# Side-chain substitutions in a minibinder against a putative gamma-glutamylcyclotransferase

The target, a putative gamma-glutamylcyclotransferase from Brassicaceae, presents a chemically mixed site. Nonpolar side chains from helices and strands lie among charged groups and loops with exposed backbone. A binder has to cover the oily surface while leaving each polar group either a hydrogen-bond partner or access to water.

Target sequence: MTSSDQSPSHDVFVYGSFQEPAVVNLILECAPVMVSAQLHGYHLYRLKGRLHPCISPSDNGLINGKILTGLTDSQLESLDMIEGTEYVRKTVEVVLTDTLEKKQVETIVWANKDDPNMYGEWDFEV

Starting minibinder, 67 residues: MIRILKEIFDRMAAKGYDKDKEFRDLYERVKVLAKKYDAGNLSEKEMRELDRRGRKIIRRLLDFLSY

Predicted starting complex, target first:
Amino acid sequence: MTSSDQSPSHDVFVYGSFQEPAVVNLILECAPVMVSAQLHGYHLYRLKGRLHPCISPSDNGLINGKILTGLTDSQLESLDMIEGTEYVRKTVEVVLTDTLEKKQVETIVWANKDDPNMYGEWDFEV
Amino acid sequence: MIRILKEIFDRMAAKGYDKDKEFRDLYERVKVLAKKYDAGNLSEKEMRELDRRGRKIIRRLLDFLSY
């Protein structure tokens, strides 16, 4: 028996407000295991006219974030309330900061990598 | 749920989200709900109404949250 056979499971990399356990608990109505991780090759941009960030490929980029582990399909749908044509789901490789283990997880990436509204660097700031 | 919602708004305001006018409007609404909740002596019907209003605010809050 393997875990993939018995549970709906999505591991997702979050880089914005869903890094807060209270936000995760309120929105997803669960307390998933959250693990600090880094995503290389992406930059965390501000968006002109928006408060939320996005990410897009950048050769020397590094994003500090967290993995939410073991999400159900329903929980993932709740996260995707900001979905639409502006973001696309993508599988990425992250490095867990505590163990240096590499892991394939899902995240959302800004669909238009040439979007002029992407600028600067978004800072979650704790 | 109302207290957790207030806590989230408090933290987001501390991070500068209160510079946004729409966020400030939602925050004031959450403060009103939290005050009613903390005052106590609410009937079952009143508690359901607070929960309903809280959920409407959560749906609006999603516009400020991010992956």

Nothing here has been assayed, and all structures and effects on binding are a model's predictions. Each step alters the current lead, the best binder design up to that point.

## Step 1: I to M at position 8

Binder I8, in helix 1, rests against target A22, V23 and L26. Methionine is expected to hurt, so the starting design remains the current lead. The variant has no reliable modelled placement, though a longer, more flexible chain may fit poorly against this target helix.

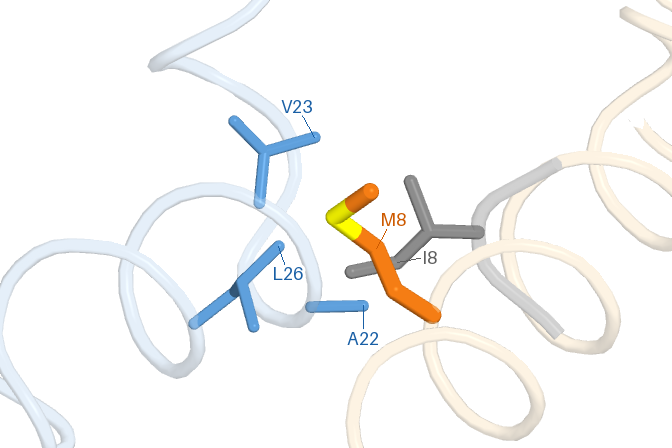
I to M at position 8 beside target A22, V23 and L26, with the old side chain gray, the new one orange and target residues blue. In every panel, a dashed line is a polar contact in that particular model; only those that persist from model to model count as bonds in the text.

## Step 2: L to M at position 61

In helix 3, binder L61 only grazes target L26. The methionine variant is expected to be a weaker binder and is set aside. Its position on the target is uncertain. With so little direct contact, leucine's shape may matter mainly for the binder's own packing.

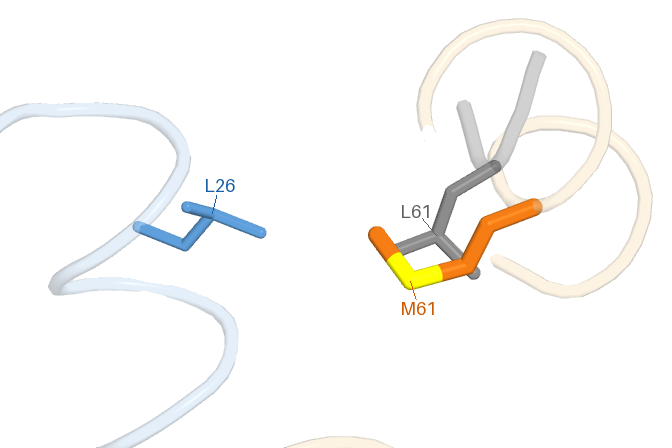
L to M at position 61, with target L26.

## Step 3: D to K at position 63

Binder D63, also in helix 3, makes marginal contact with target H52. Reversing its charge is expected to help, and K63 enters the current lead. Lysine touches that histidine just as lightly, so contacts do not explain the gain. A positive charge may better suit the site's acidic residues.

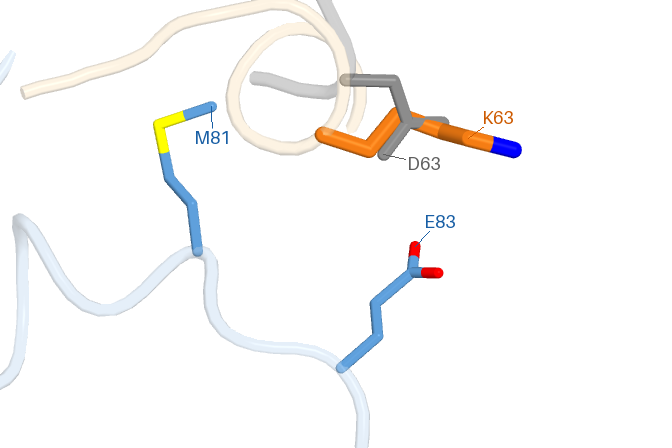
D to K at position 63, with target M81 and E83.

## Step 4: S to R at position 66

S66, in the binder's terminal loop, hydrogen bonds backbone to backbone with target S17 and F18, makes further hydrogen bonds with target S17, and lies against target P53. Arginine is expected to hurt badly, and serine stays. No dependable pose emerges. A long side chain probably cannot fit where the backbones approach so closely.

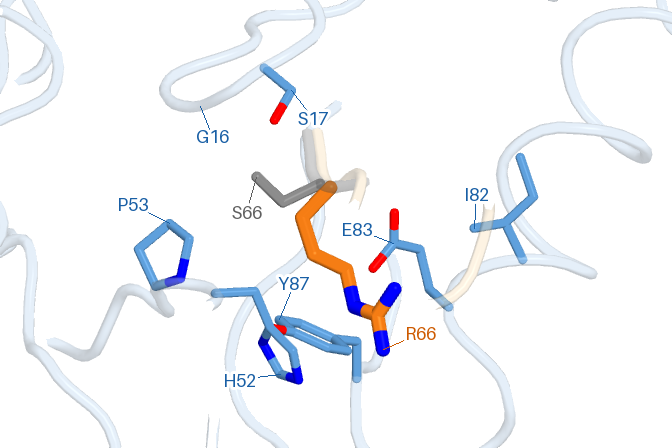
S to R at position 66, with target S17, H52, P53 and neighbors.

## Step 5: F to S at position 64

Binder F64, in helix 3, brushes target H52 in the current lead and contacts target L51 in the starting design. The serine variant is expected to be a much weaker binder and is dropped. Its binding geometry is unresolved. Losing the ring may remove nonpolar packing that positions the terminal loop.

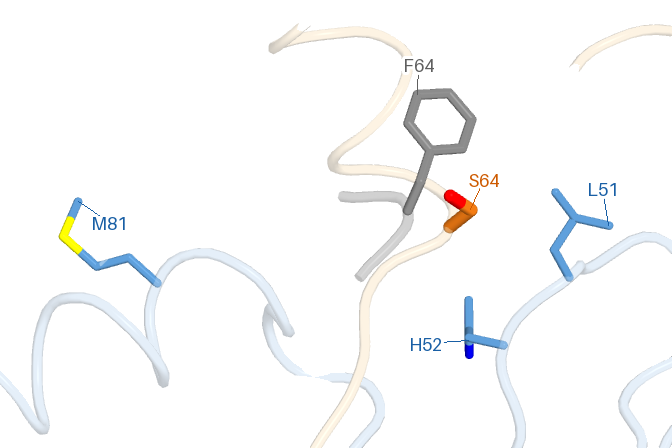
F to S at position 64, with target L51, H52 and M81.

## Step 6: I to V at position 8

Binder I8 still sits on target A22, V23 and L26. Valine is expected to help greatly, and V8 joins K63 in the current lead.

Valine keeps the same partners, while binder L5, E7 and R11 gain packing against target L26, A22 and E20, respectively. Binder S66 loses its backbone-to-backbone hydrogen bond with target S17. Removing one carbon plausibly lets helix 1 settle closer, so that its other side chains reach the target.

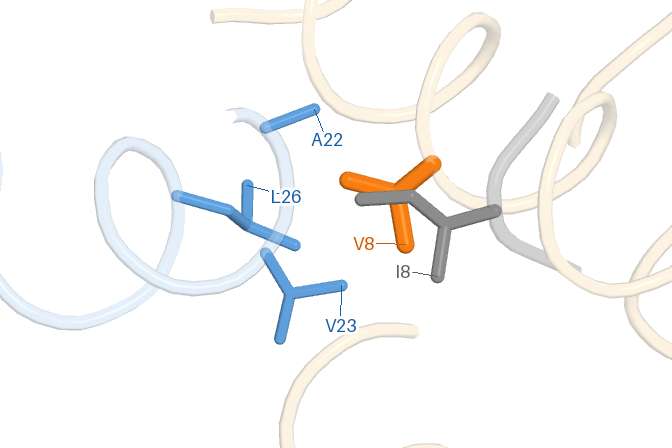
I to V at position 8, with target A22, V23 and L26.

## Step 7: R to I at position 11

Binder R11, in helix 1, lies against target E20 and forms a salt bridge with it. The isoleucine variant is expected to be a stronger binder and becomes the current lead. I11 keeps the packing without the charge pair, and binder Y17 gains contact with target F124. The salt bridge may be worth little once arginine pays for lost water and mobility.

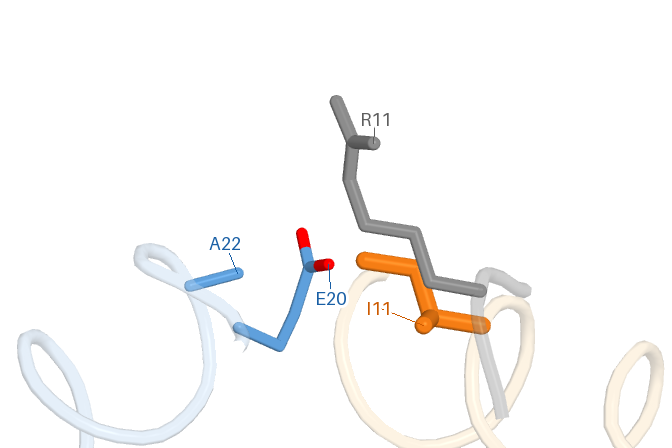
R to I at position 11, with target E20 and A22.

## Step 8: Y to L at position 67

The binder's last residue, Y67, nestles among target V12, V14, Y15, F18, L79, T107 and I108. It hydrogen bonds to target D80 and R89, and its backbone pairs with that of target Y15 and G16. Leucine is expected to make little difference, so the current lead keeps tyrosine.

L67 preserves the backbone pairing and most of the packing. It gives up target F18, D80 and R89 but adds packing and a backbone hydrogen bond with target E83. Nonpolar filling and backbone pairing may therefore matter more than tyrosine's hydroxyl.

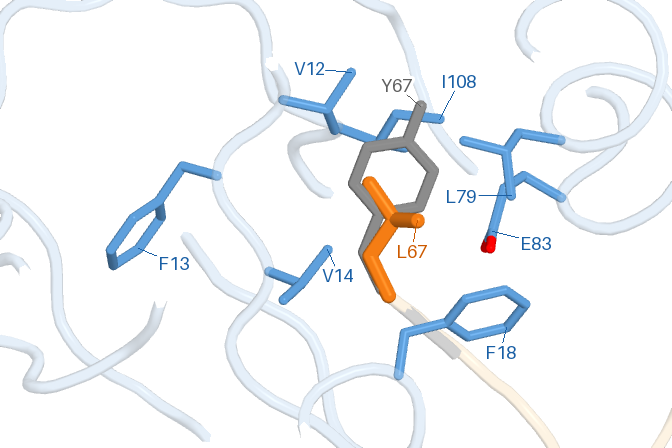
Y to L at position 67, with target residues including V14, F18, L79 and E83.

## Step 9: G to M at position 16

G16, in the loop after binder helix 1, scarcely reaches target V126. Methionine here is expected to hurt severely and is not kept. The variant cannot be placed with confidence. This loop may need a backbone shape that glycine adopts more easily than other residues.

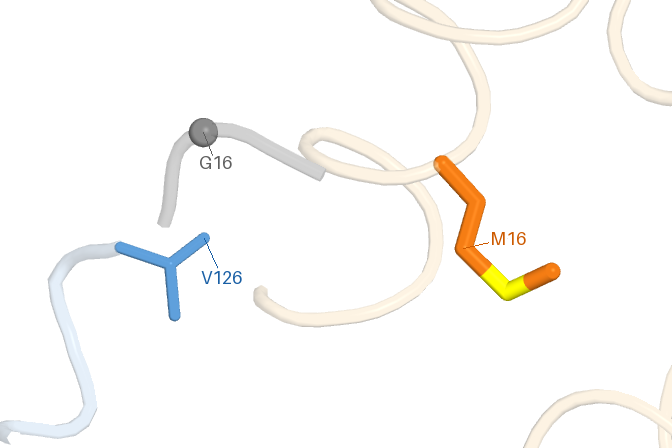
G to M at position 16, laid onto the earlier design's pose, with target V126.

## Step 10: L to W at position 5

Binder L5, in helix 1, leans on target L26. With tryptophan, the design is expected to be a far weaker binder, and leucine stays. W5 meets the same target residue, so the contacts leave the loss unexplained. Its bulk may disturb how the helix seats.

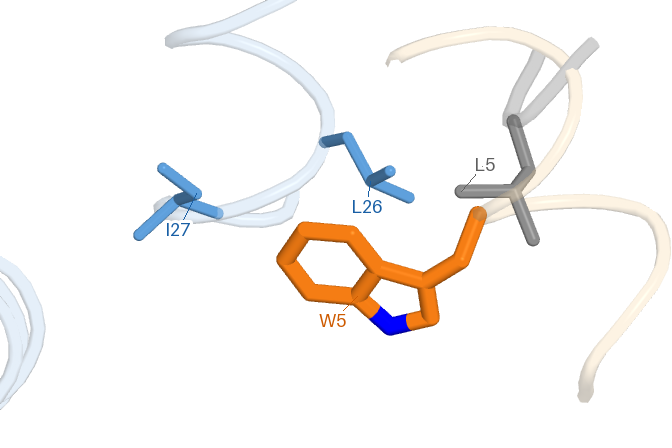
L to W at position 5, with target L26 and I27.

## Step 11: L to Y at position 62

Binder L62, in helix 3, contacts target I82. Tyrosine is expected neither to help nor to hurt appreciably, leaving the current lead unchanged. Y62 retains that contact, although binder Y67 loses its packing with target L79. There seems to be room for a ring but no net reward.

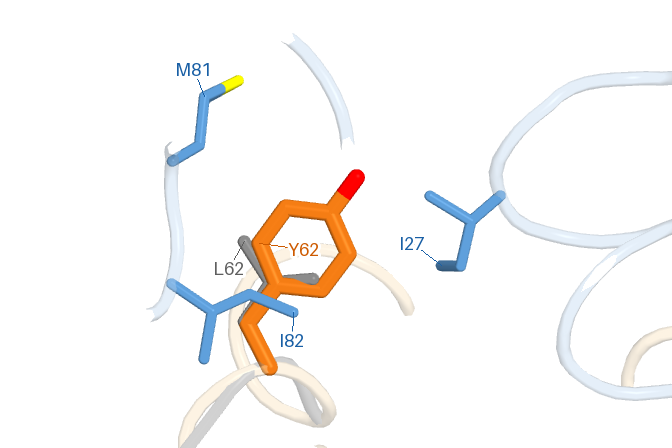
L to Y at position 62, with target I27, M81 and I82.

## Step 12: L to F at position 5

Phenylalanine replaces binder L5, which lies against target L26. The substitution is expected to hurt greatly and is discarded. F5 still touches target L26, but binder I4 no longer does. Together with the tryptophan result, this suggests that aromatic rings are too bulky for close helix packing here.

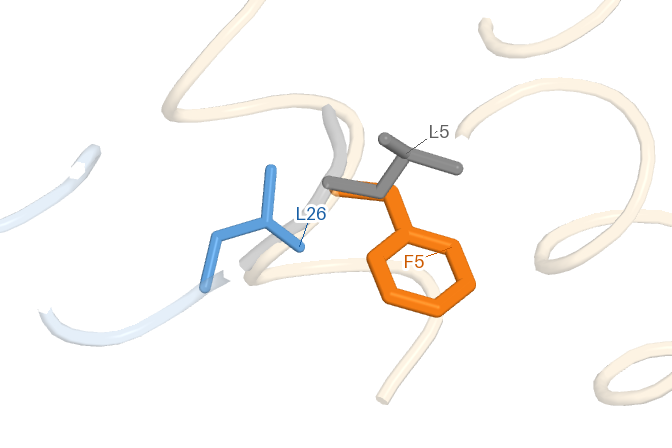
L to F at position 5, with target L26.

## Step 13: L to S at position 65

L65, in the binder's terminal loop, covers target F18, V23 and I27. A much weaker binder is expected with serine, so leucine remains. S65 reaches only target F18. The small polar side chain probably leaves most of this hydrophobic patch unfilled.

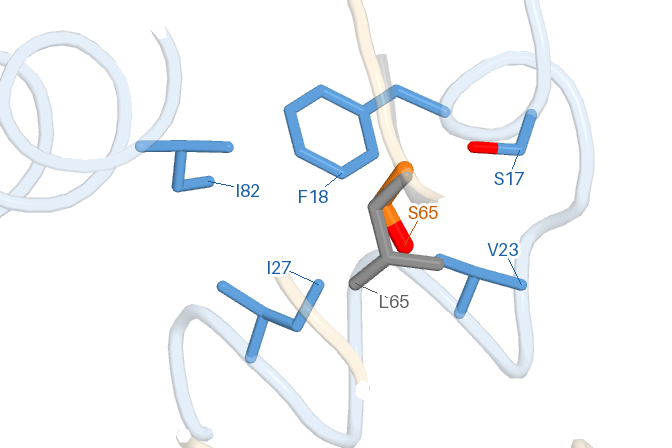
L to S at position 65, with target F18, V23, I27 and neighbors.

## Step 14: L to F at position 61

Binder L61 again has only a glancing contact with target L26. Phenylalanine is expected to hurt substantially and is not carried forward. F61 packs more fully on that residue, but binder K15 loses target E125 and binder Y17 loses target F124. The ring may shift the binder at the expense of distant contacts. As with methionine, leucine's shape appears hard to replace.

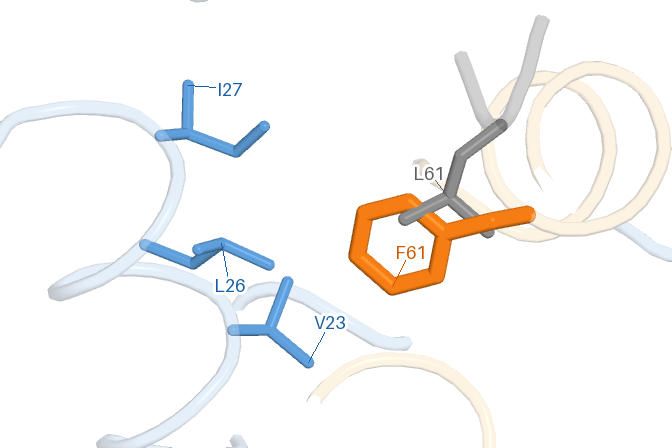
L to F at position 61, with target V23, L26 and I27.

## Step 15: Y to I at position 17

Binder loop residue Y17 spans target L51, F124 and V126. The isoleucine variant is expected to be a far weaker binder, and tyrosine is retained. I17 makes no lasting contact with the target, probably because it lacks the reach and broad face of the ring.

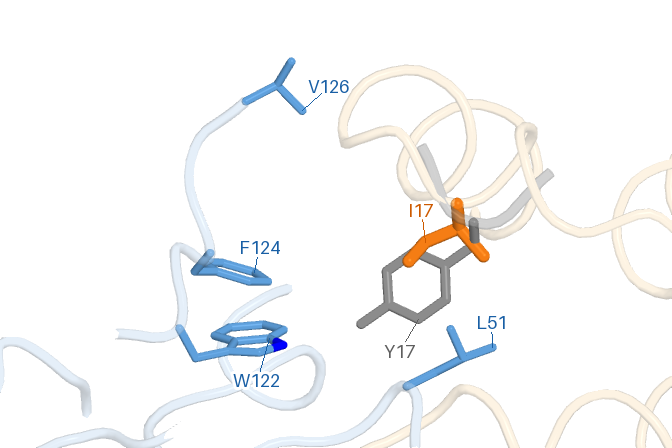
Y to I at position 17, with target L51, W122, F124 and V126.

## Step 16: G to E at position 16

Binder G16 lies just within reach of target V126. Glutamate is expected to hurt, so glycine stays.

E16 forms a salt bridge with target R46. However, binder K15 loses its packing with target E125 and its backbone hydrogen bond with target V126, while binder Y17 loses target F124. Both replacements for glycine may distort the loop, with the charge pair perhaps making glutamate less costly than methionine.

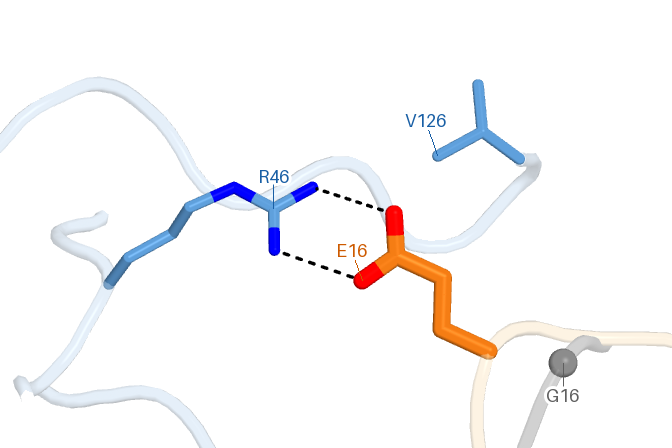
G to E at position 16, with target R46 and V126.

## Step 17: Y to R at position 67

Binder Y67 occupies the largely nonpolar pocket around target V14, F18, L79 and I108, with its hydrogen bonds intact. Arginine is expected to hurt severely, and the current lead stands. The prediction yields no trustworthy pose. Since leucine is tolerated, the likely problem is burying a charge.

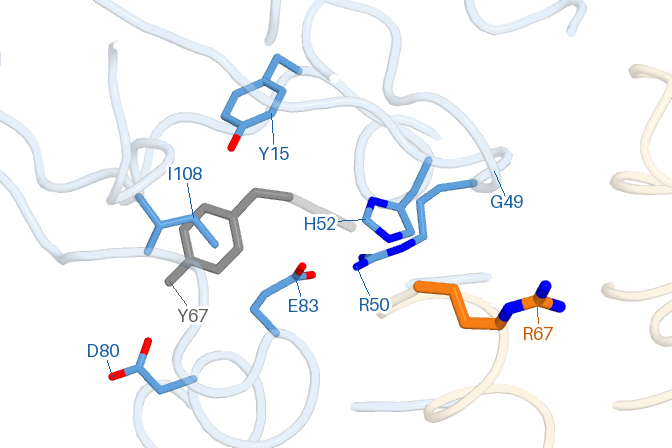
Y to R at position 67, laid onto the earlier design's pose, with target residues including Y15, D80, E83 and I108.

## Step 18: L to T at position 65

Threonine replaces binder L65, which contacts target F18, V23 and I27. This variant is expected to be a weaker binder and is not adopted. T65 keeps only target F18, and binder Y67 loses its hydrogen bond to target D80. Threonine's extra methyl group may explain why it fares less poorly than serine, though both are short and polar.

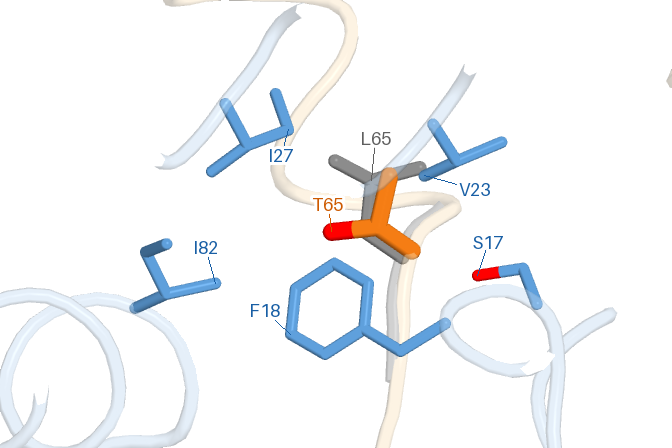
L to T at position 65, with target F18, V23, I27 and neighbors.

## The final design

The best design of the series combines I to V at position 8, R to I at position 11 and D to K at position 63. It is expected to be a much stronger binder than the start, and its interface is predicted with confidence.

Final sequence: MIRILKEVFDIMAAKGYDKDKEFRDLYERVKVLAKKYDAGNLSEKEMRELDRRGRKIIRRLLKFLSY

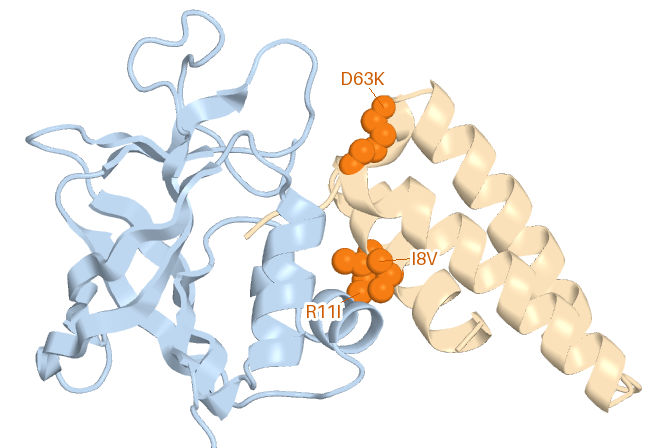
The final complex, with the target pale blue, the binder pale orange and side chains that differ from the start as orange spheres.

## What this target wants from a binder

In the binder's terminal loop, the predictions favor leucine at 65 over target F18, V23 and I27, serine at 66 where the backbones pair, and tyrosine or leucine at 67 in the pocket. They disfavor short polar residues at 65 and arginine at 66 or 67.

Along helix 1, they favor compact aliphatic side chains against target E20, A22, V23 and L26: leucine at 5, valine at 8 and isoleucine at 11. Rings at 5 and longer chains at 8 fare worse. In the following loop, glycine at 16 and tyrosine at 17 are preferred, with binder K15 and Y17 holding the target's C-terminal residues.

In helix 3, the preferred residues are leucine at 61, leucine or tyrosine at 62, lysine at 63 and phenylalanine at 64. Methionine or phenylalanine at 61 and serine at 64 are expected to hurt. Overall, the predictions favor snug nonpolar packing and backbone hydrogen bonds, and they disfavor a salt bridge that comes at the cost of either.